# An antibody Fv against PH0637, mutation by mutation

An asparagine at the start of a helix, with two aspartates close by, marked the antibody's site on the UPF0111 protein PH0637 from Pyrococcus horikoshii. All structures and binding outcomes described here were computational estimates, and none was measured.

Target sequence: MIKMQVWKKLFAKSPFKPLIRHAEVVVQTVETLEKALDSWARGDYENMKEYAKKVDDLEDIADKIKSELRDSITSKLLMPVQRTDILEYLHMQDKIADAAEDTAKWLLIKRNLDSIPNDIKDIILKMGKESIKAAKLVYEAIKQLDNVLESGFAEKEIKKEYKIIKQIEEVESKIDGLDSKLMEIVFTSELDWKDGLYILNIARTLSNISDKAKDTAERIRVLMNK

Starting Fv: VH: QVQLVQSGAEVKKPGASVKVSCETSGYTFTDYGISWVRQAPGHGLEWMGWISAYNGRTNYAQKLQGRVTMTTDTSTSTAYMELRSLRSDDTAVYYCARTSYYPGDWVRFDYWGQGTLVTVSS VL: DIQMTQSPSSVSASVGDRVTITCRASQGISSYLAWFQHKPGKAPKLLIYKASTLESGVPSRFSGSGSGTDFTLTISSLQPEDFATYYCQQYNTFPYTFGQGTRLEIK

Co-folded model of the target and the binder:
């Protein structure tokens, strides 16, 4: 409200703008992972490998932005939002990119996917699409937090924020359902155990993307209450 | 107007080879795979194998492993199936069918060639 | 390989009858099952894919159901053009095996 407006004048920028910049790179990372997953599912190892390399490069960029922001936020700054809350948010948001890189690393391990049934590939692709949707919703959520600040915490803007957070939770719940279905197929089919392990680890890294998106959304609630 | 047009009927002797062509049109050839399916007289449909038009990867029915070779020519949008060491029980109508290697609704066998009768007789 | 077993092997029916054909997979294939109609001298025709989705241009009297291992094709009111051999096919795992076929004949 009035305190936040005075804060903006004194510091010349919103404390959330750097978090939005980091989130943009996180979205680019997960969008590139989607291209890797699509190439993987069609058996295009060379394009998948190229996209996996780009995921790694983008994750490195996200990590550098995190380090720069961490260095610019010191314990000596007087802020209307607690420094530790901003850093916890940044930590969780950065973990989204880390999980996307982990997924890309697992995709690289197997060159020929003919032994993987189509129902398993389809579930993995659905989990990937939903995980990427969760990460994009995190980006929308941090942008909406800036609108909440600009409005002086208007009820209308807070309600929009909670709607986005609810959407993230719904996506995470959908991924849990897909993961349970995948687990059942892997353990009740005649799939080779190495292929089963490979698939379950890809699923785990995809679930981590949405888990970290949900954790990041919980940090927005903390930031919004202050 | 997706279309798959196969080469004409062939008569072969036991021990010979046959190569059936499947010329495609009306779609991007490299976006799909081609399956080969045959039907012997009095019998049902038998899946023989699949080839990716994108990268040439193949998967053959175990029964035919070592006797079948599937290839593509992207410059002519044509798939080929060669069956070697022919036996009388290889007498069948041979079909090509478009199949996707992308999971989901695309993996269905939606368009078929007209069929090629191969007769193996002594 | 996944074995696909159709029942019955043949059925005699009259125009207007309701016909049900079953297909069982030897292991789970989720919903990755297709139904084909095959008439002598013609290529097989896709009727149903993903167990229950009607292919474009196929009459609504055809319907499919099932998931996992047990699947059904139903023709609600037979027409003269429906007398043919029907095949199920799994396309979840290589090799993409067919059922042995069900011959639908005029009574």
């Amino acid at each position: 409200m009035i305190k936040m407006q005075v804060w903006k004048k004194l510091f010349a920028k919103s404390p959330f703008k750097p978090l939005i910049r980091h989130a943009e790179v996180v979205v680019q990372t997960v969008e590139t992972l989607e291209k890797a997953l699509d190439s993987w599912a069609r058996g295009d190892y060379e394009n998948m490998k190229e996209y996996a390399k780009k995921v790694d490069d983008l994750e490195d960029i996200a990590d550098k932005i995190k380090s720069e922001l961490r260095d610019s936020i010191t314990s000596k700054l007087l802020m209307p939002v607690q420094r530790t809350d901003i850093l916890e948010y940044l930590h969780m948001q950065d973990k989204i990119a880390d999980a996307a890189e982990d997924t890309a690393k697992w995709l690289l391990i197997k060159r020929n996917l003919d032994s993987i049934p189509n129902d398993i590939k389809d579930i993995i692709l659905k989990m990937g699409k939903e995980s990427i949707k969760a990460a994009k919703l995190v980006y929308e959520a941090i942008k909406q937090l800036d609108n909440v600040l600009e409005s002086g915490f208007a009820e209308k803007e807070i309600k929009k924020e909670y709607k986005i957070i609810k959407q993230i939770e719904e996506v995470e719940s959908k991924i849990d359902g897909l993961d349970s279905k995948l687990m059942e197929i892997v353990f009740t089919s005649e799939l080779d155990w190495k292929d089963g392990l490979y698939i379950l680890n890809i699923a785990r890294t995809l679930s981590n993307i949405s888990d970290k998106a949900k954790d990041t959304a919980e940090r927005i609630r903390v930031l919004m209450n202050k | 107007q997706v279309q798959l047009v196969q080469s004409g009927a062939e008569v072969k002797k036991p021990g010979a080879s046959v190569k059936v062509s499947c010329e495609t049109s009306g779609y991007t050839f490299t976006d799909y795979g081609i399956s080969w399916v045959r039907q012997a007289p009095g019998h049902g449909l038998e899946w023989m194998g699949w080839i990716s038009a994108y990268n040439g990867r193949t998967n053959y029915a175990q029964k035919l492993q070592g006797r079948v070779t599937m290839t593509t020519d992207t410059s002519t949008s044509t798939a080929y199936m060669e069956l070697r060491s022919l036996r009388s029980d290889d007498t069948a109508v041979y079909y090509c069918a478009r199949t996707s290697y992308y999971p989901g609704d695309w993996v269905r066998f939606d368009y078929w060639g007209q069929g090629t009768l191969v007769t193996v007789s002594s | 390989d996944i074995q696909m077993t159709q029942s019955p092997s043949s059925v005699s029916a009259s125009v207007g009858d309701r016909v049900t054909i079953t297909c069982r997979a030897s292991q789970g294939i989720s919903s990755y099952l297709a139904w084909f109609q095959h008439k002598p001298g013609k290529a097989p025709k896709l009727l149903i894919y993903k167990a229950s989705t009607l292919e474009s241009g196929v009459p609504s009297r055809f319907s499919g159901s099932g998931s996992g291992t047990d699947f059904t094709l139903t023709i609600s009111s037979l027409q003269p053009e429906d007398f043919a051999t029907y095949y199920c096919q799994q396309y979840n795992t290589f090799p993409y095996t067919f059922g042995q076929g069900t011959r639908l004949e005029i009574k």

HC and LC denote the antibody's heavy and light chains, each numbered sequentially.

That asparagine, target N118, formed hydrogen bonds with LC Y91, N92 and Y96. Nearby, LC S30 hydrogen-bonded to target D119 and LC Y32 to target D122. HC Y101 and Y102 rested against target R42, while HC R57 formed a salt bridge with target D114. Each trial modified the best design so far, called the incumbent.

## CDR-H3 and target R42

Trial 1 introduced HC Y102L/V107E, and predicted binding was about the same. The leucine gave up the tyrosine's packing against target R42, while the glutamate, like the valine before it, only grazed target N118. HC W106 gained contact with target A41. Neither mutation was kept.

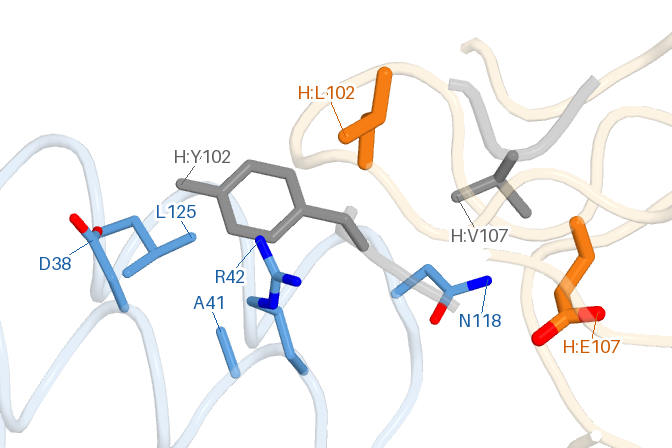
HC Y102L/V107E with target D38, A41, R42, N118 and L125, showing old side chains in gray, new ones in orange and target residues in blue. These views use one predicted model apiece and draw its polar contacts as dashes; the discussion ignores those that don't recur across predictions.

In trial 2, HC G33Y/Y102L was predicted to be tolerated, without gain. HC Y33 just reached target D114, and HC L102 kept only marginal contact with target R42. Hydrogen bonds appeared from HC N59 to target D114 and from HC Y101 to target K121, but HC Y54 lost its bond to target N47. Gains and losses may have cancelled, and the incumbent stayed.

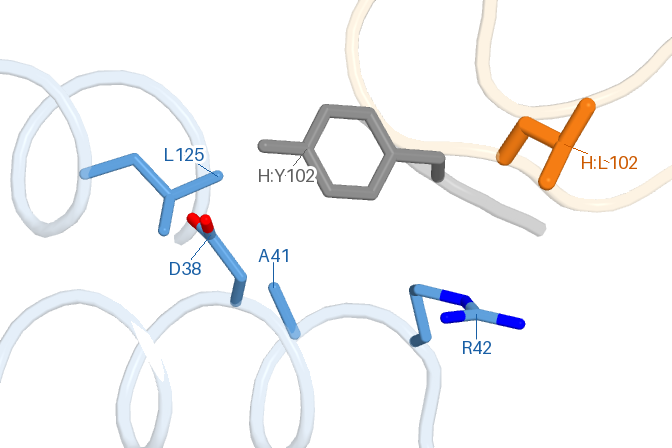
HC Y102L beside target D38, A41, R42 and L125.

Trial 3 tested HC Y102L alone, and predicted affinity was probably lower. An aromatic ring can lie flat against arginine, which leucine cannot imitate, and both HC L102 and Y101 disengaged from target R42. HC R57 also lost its salt bridge to target D114 and approached the like-charged target R111. The starting design remained the incumbent.

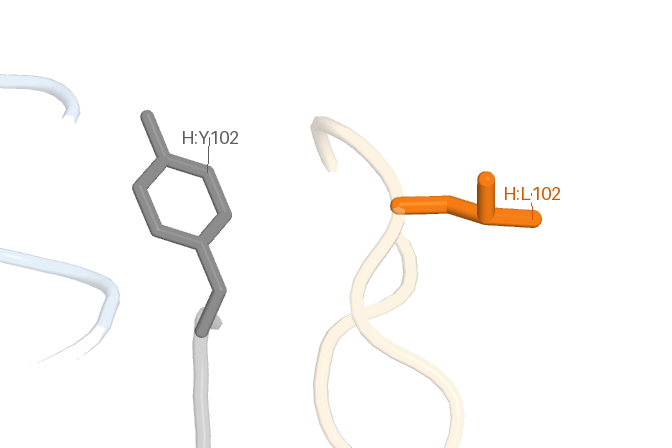
HC Y102L, with the previous antibody superimposed on the new pose and no target residue near enough to draw.

## The target surface from P117 to L125

With HC P103K and LC S30R in trial 4, predicted binding was far weaker. The proline had nestled against target K121, D122 and L125, and the serine had hydrogen-bonded to target D119. The mutant could not be placed reliably, so its contacts offered no explanation. Long cationic side chains may have fitted poorly despite the nearby acids, but neither could be blamed individually. Both were discarded.

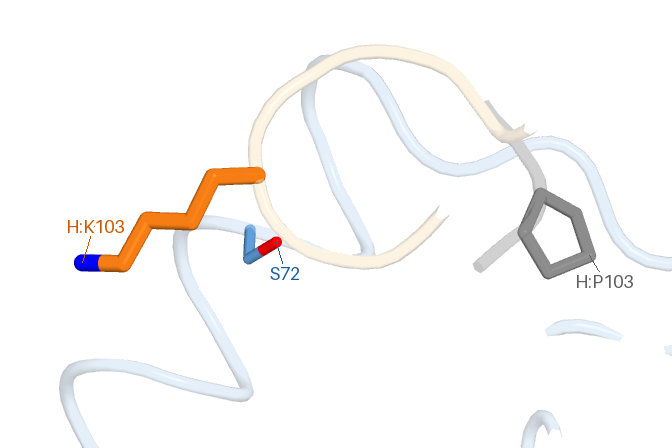
HC P103K and target S72, with the previous antibody superimposed on the new pose.

Trial 5 paired HC Y102L with LC T93Y, and the calculation favored the combination. The threonine had merely brushed target P117, whereas the tyrosine packed against it, as aromatic rings often do with proline. HC L102 again made little contact with target R42. Elsewhere, HC N59 hydrogen-bonded to target D114, the HC G104 backbone bonded to target D122, and HC W106 met target A41, although HC N55 released the backbone of target G43. Because the leucine alone had probably hurt, the tyrosine was the likely source of the gain. Both entered the incumbent.

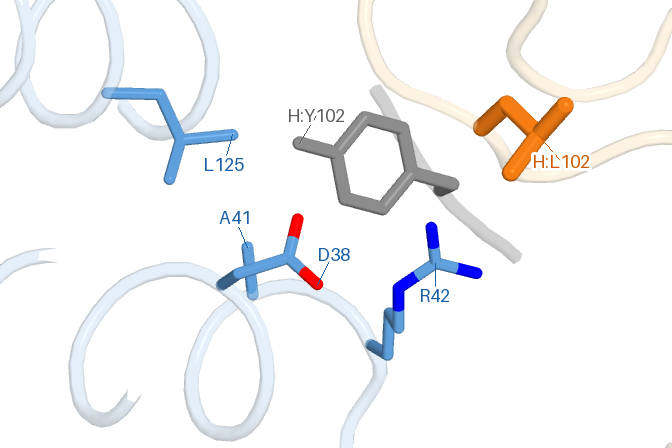
HC Y102L near target D38, A41, R42 and L125.

In trial 6, HC P103F with the reversion LC Y93T was predicted to be damaging. Phenylalanine retained contact with target L125 and reached target A41, but HC W106 lost that alanine and HC G104 lost its bond to target D122. The threonine also surrendered the packing on target P117. Either a disturbed CDR-H3 or the missing tyrosine could have been responsible, and neither mutation was retained.

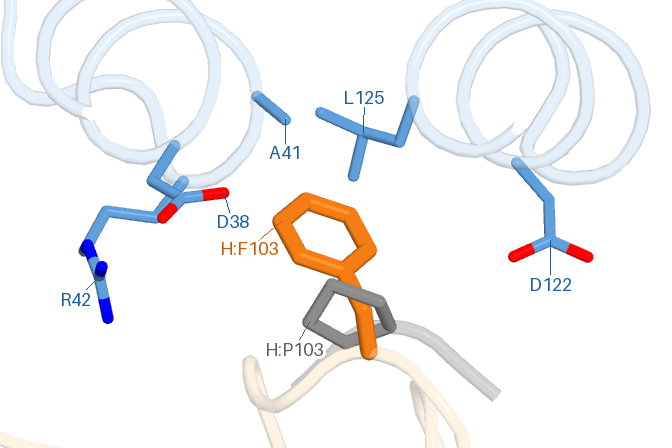
HC P103F among target D38, A41, R42, D122 and L125.

Trial 7 made LC S30H/Y96L, which lowered predicted affinity. Histidine preserved the hydrogen bond and packing with target D119 and added contact with target I185. Leucine lost the tyrosine's light touch on target N118. HC Y54 and N55 even gained hydrogen bonds, so the contacts did not readily explain the decline. The incumbent stood.

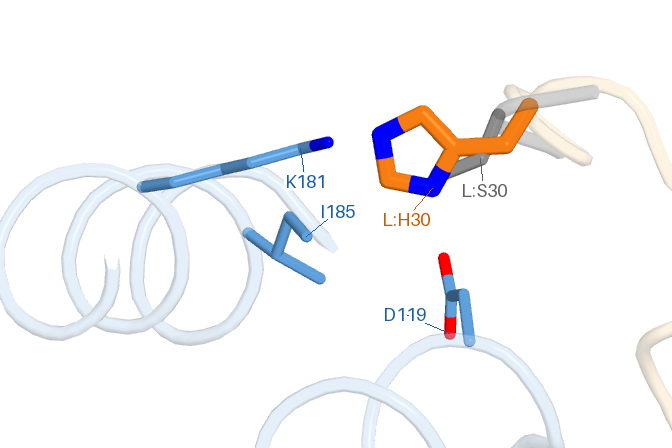
LC S30H with target D119, K181 and I185.

## Around target D114 and R42

LC G28S/S30N/F94Y, in trial 8, left predicted binding essentially unchanged. LC position 28 stayed out of contact, and LC N30 lay against target D119 without the serine's hydrogen bond. LC Y94 packed against target D114, which the incumbent's phenylalanine only skimmed. One effect may have offset the other, and the set was dropped.

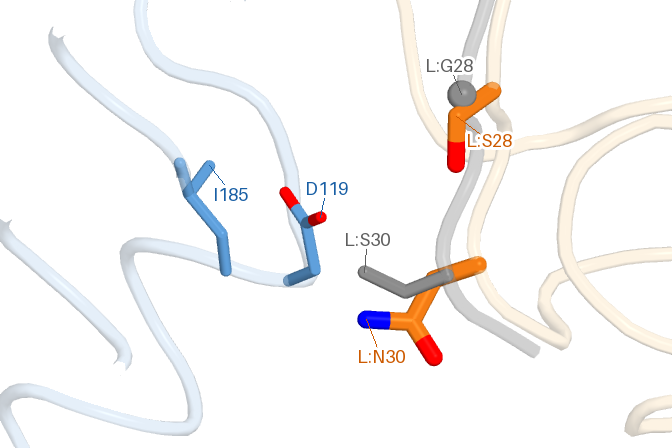
LC G28S/S30N with target D119 and I185.

Trial 9 combined HC S52R with LC G28S/F94Y, and predicted affinity was slightly higher. LC Y94 again settled against target D114, this time with LC S30 intact, while LC S28 made no lasting contact. HC R52 just reached target R42, where the serine had touched nothing consistently. The small gain could not be assigned to one mutation, and all three were carried forward.

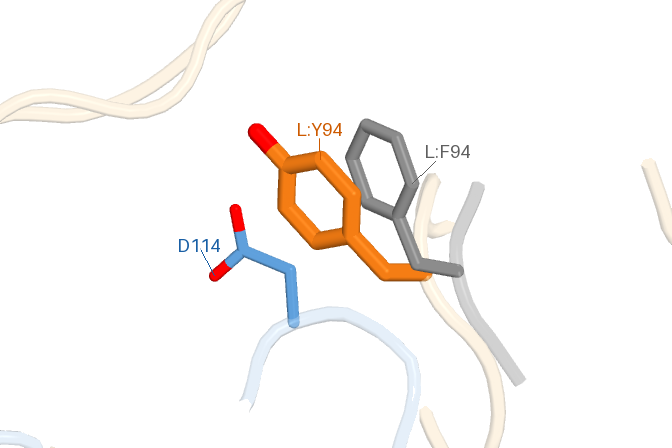
LC F94Y beside target D114.

In trial 10, HC R52S/L102K was neither favored nor disfavored by the calculation. Serine removed a glancing contact with target R42, and lysine touched that residue as lightly as leucine had. LC Y96 regained its hydrogen bond to target N118, but the incumbent was not replaced.

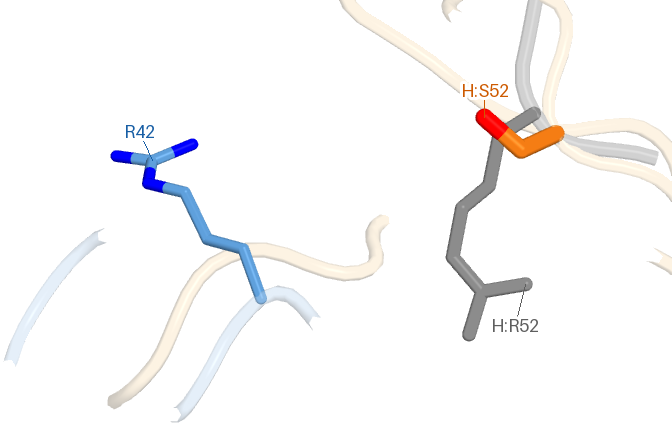
HC R52S near target R42.

## The rim of the interface

Trial 11 joined HC L102K to LC S28Y, with little change in predicted affinity. The lysine drifted clear of target R42, and the tyrosine barely reached target D119. HC N55 and R57 gained polar contacts with target D44, while HC P103 lost its packing against target R42. The pair was set aside.

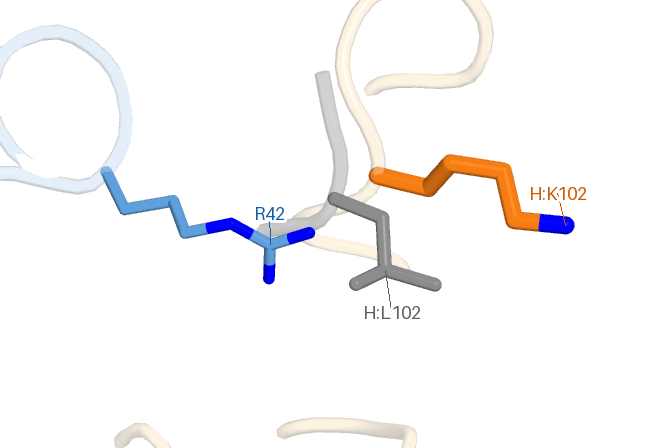
HC L102K with target R42.

HC T30D/R52S and LC S31D, in trial 12, were predicted to be tolerated but no better. Neither aspartate engaged the target, nor had the residues they replaced, which may explain why extra negative charge mattered little at this acidic site. HC S52 again lacked the arginine's slight contact with target R42. None of these mutations was kept.

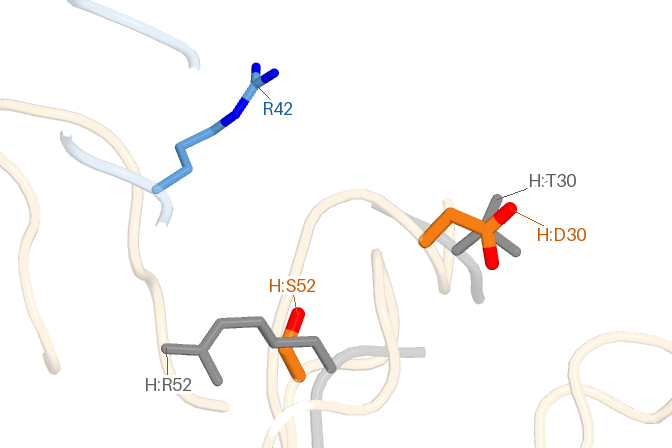
HC T30D/R52S with target R42.

Trial 13 isolated HC L102K, and predicted binding was slightly stronger. Both side chains only grazed target R42, so direct contacts did not account for the difference. Lysine might have suited an exposed position near an acidic surface, with its small benefit masked by the accompanying mutations in trials 10 and 11. This variant became the incumbent.

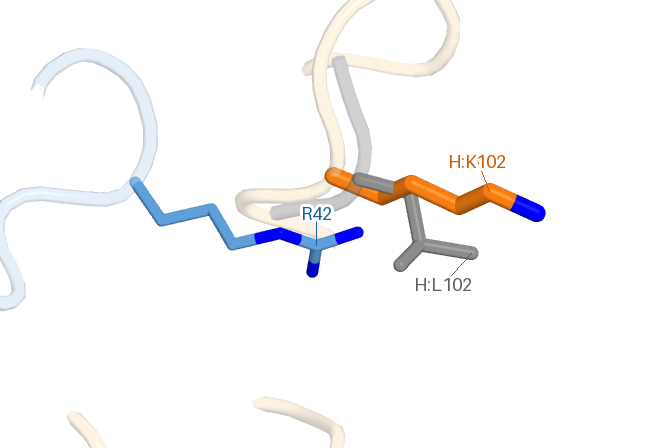
HC L102K beside target R42.

## Target D114, D122 and E190

Trial 14 introduced HC R57N with LC Q27Y/Y32N, which the calculation disfavored. HC N57 lost the arginine's salt bridge to target D114 and hydrogen bond to target N112. LC N32 scarcely reached target N118, D119 and D122, which the tyrosine had covered, and the bonds to target D122 from this position and HC G104 disappeared. LC Y27 added a hydrogen bond to target E190 and packing against target S189, apparently too little to compensate. The mutations were rejected.

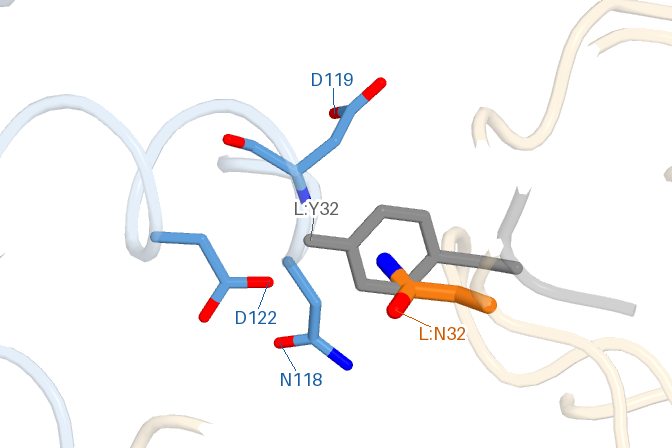
LC Y32N with target N118, D119 and D122.

## The whole interface

The best design came from trial 13 and carried HC S52R/Y102K and LC G28S/T93Y/F94Y. Its predicted binding was far stronger than that of the starting Fv, and its interface was modelled with confidence.

Final Fv: VH: QVQLVQSGAEVKKPGASVKVSCETSGYTFTDYGISWVRQAPGHGLEWMGWIRAYNGRTNYAQKLQGRVTMTTDTSTSTAYMELRSLRSDDTAVYYCARTSYKPGDWVRFDYWGQGTLVTVSS VL: DIQMTQSPSSVSASVGDRVTITCRASQSISSYLAWFQHKPGKAPKLLIYKASTLESGVPSRFSGSGSGTDFTLTISSLQPEDFATYYCQQYNYYPYTFGQGTRLEIK

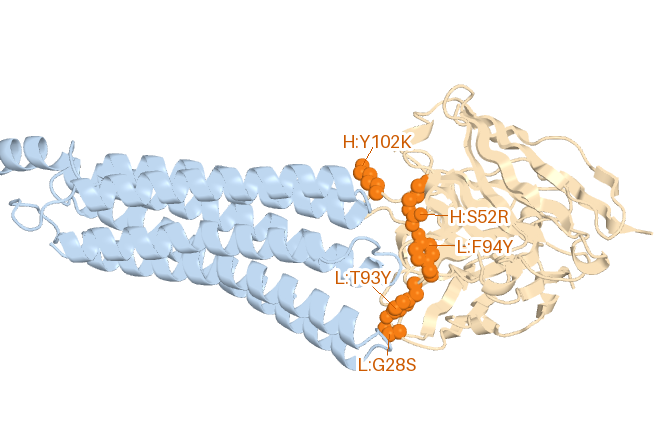
The final complex, with the target in pale blue, the antibody in pale orange and side chains that differ from the start as orange spheres.

The predictions favored a binder that surrounded target N118, D119 and D122 with neutral hydrogen-bonding groups and aromatic rings. These came from a small serine at LC 30, tyrosine at LC 32, asparagine at LC 92, tryptophan at HC 106, and the backbones of LC Y91 and HC G104. A tyrosine at LC 93 against target P117 was the best-supported addition. Target D114 was met by salt bridges from HC R52 and R57, a hydrogen bond from HC N59 and packing from LC Y94. In CDR-H3, compact HC P103 lay against target L125, and lysine was slightly preferred to leucine at HC 102.

The predictions disfavored designs that enlarged HC P103 or LC S30 substantially, or shortened HC R57, LC Y32 or LC Y96, although each of those changes was tested only alongside others. New contacts at the rim, with target I185 or E190, did not rescue the designs that made them.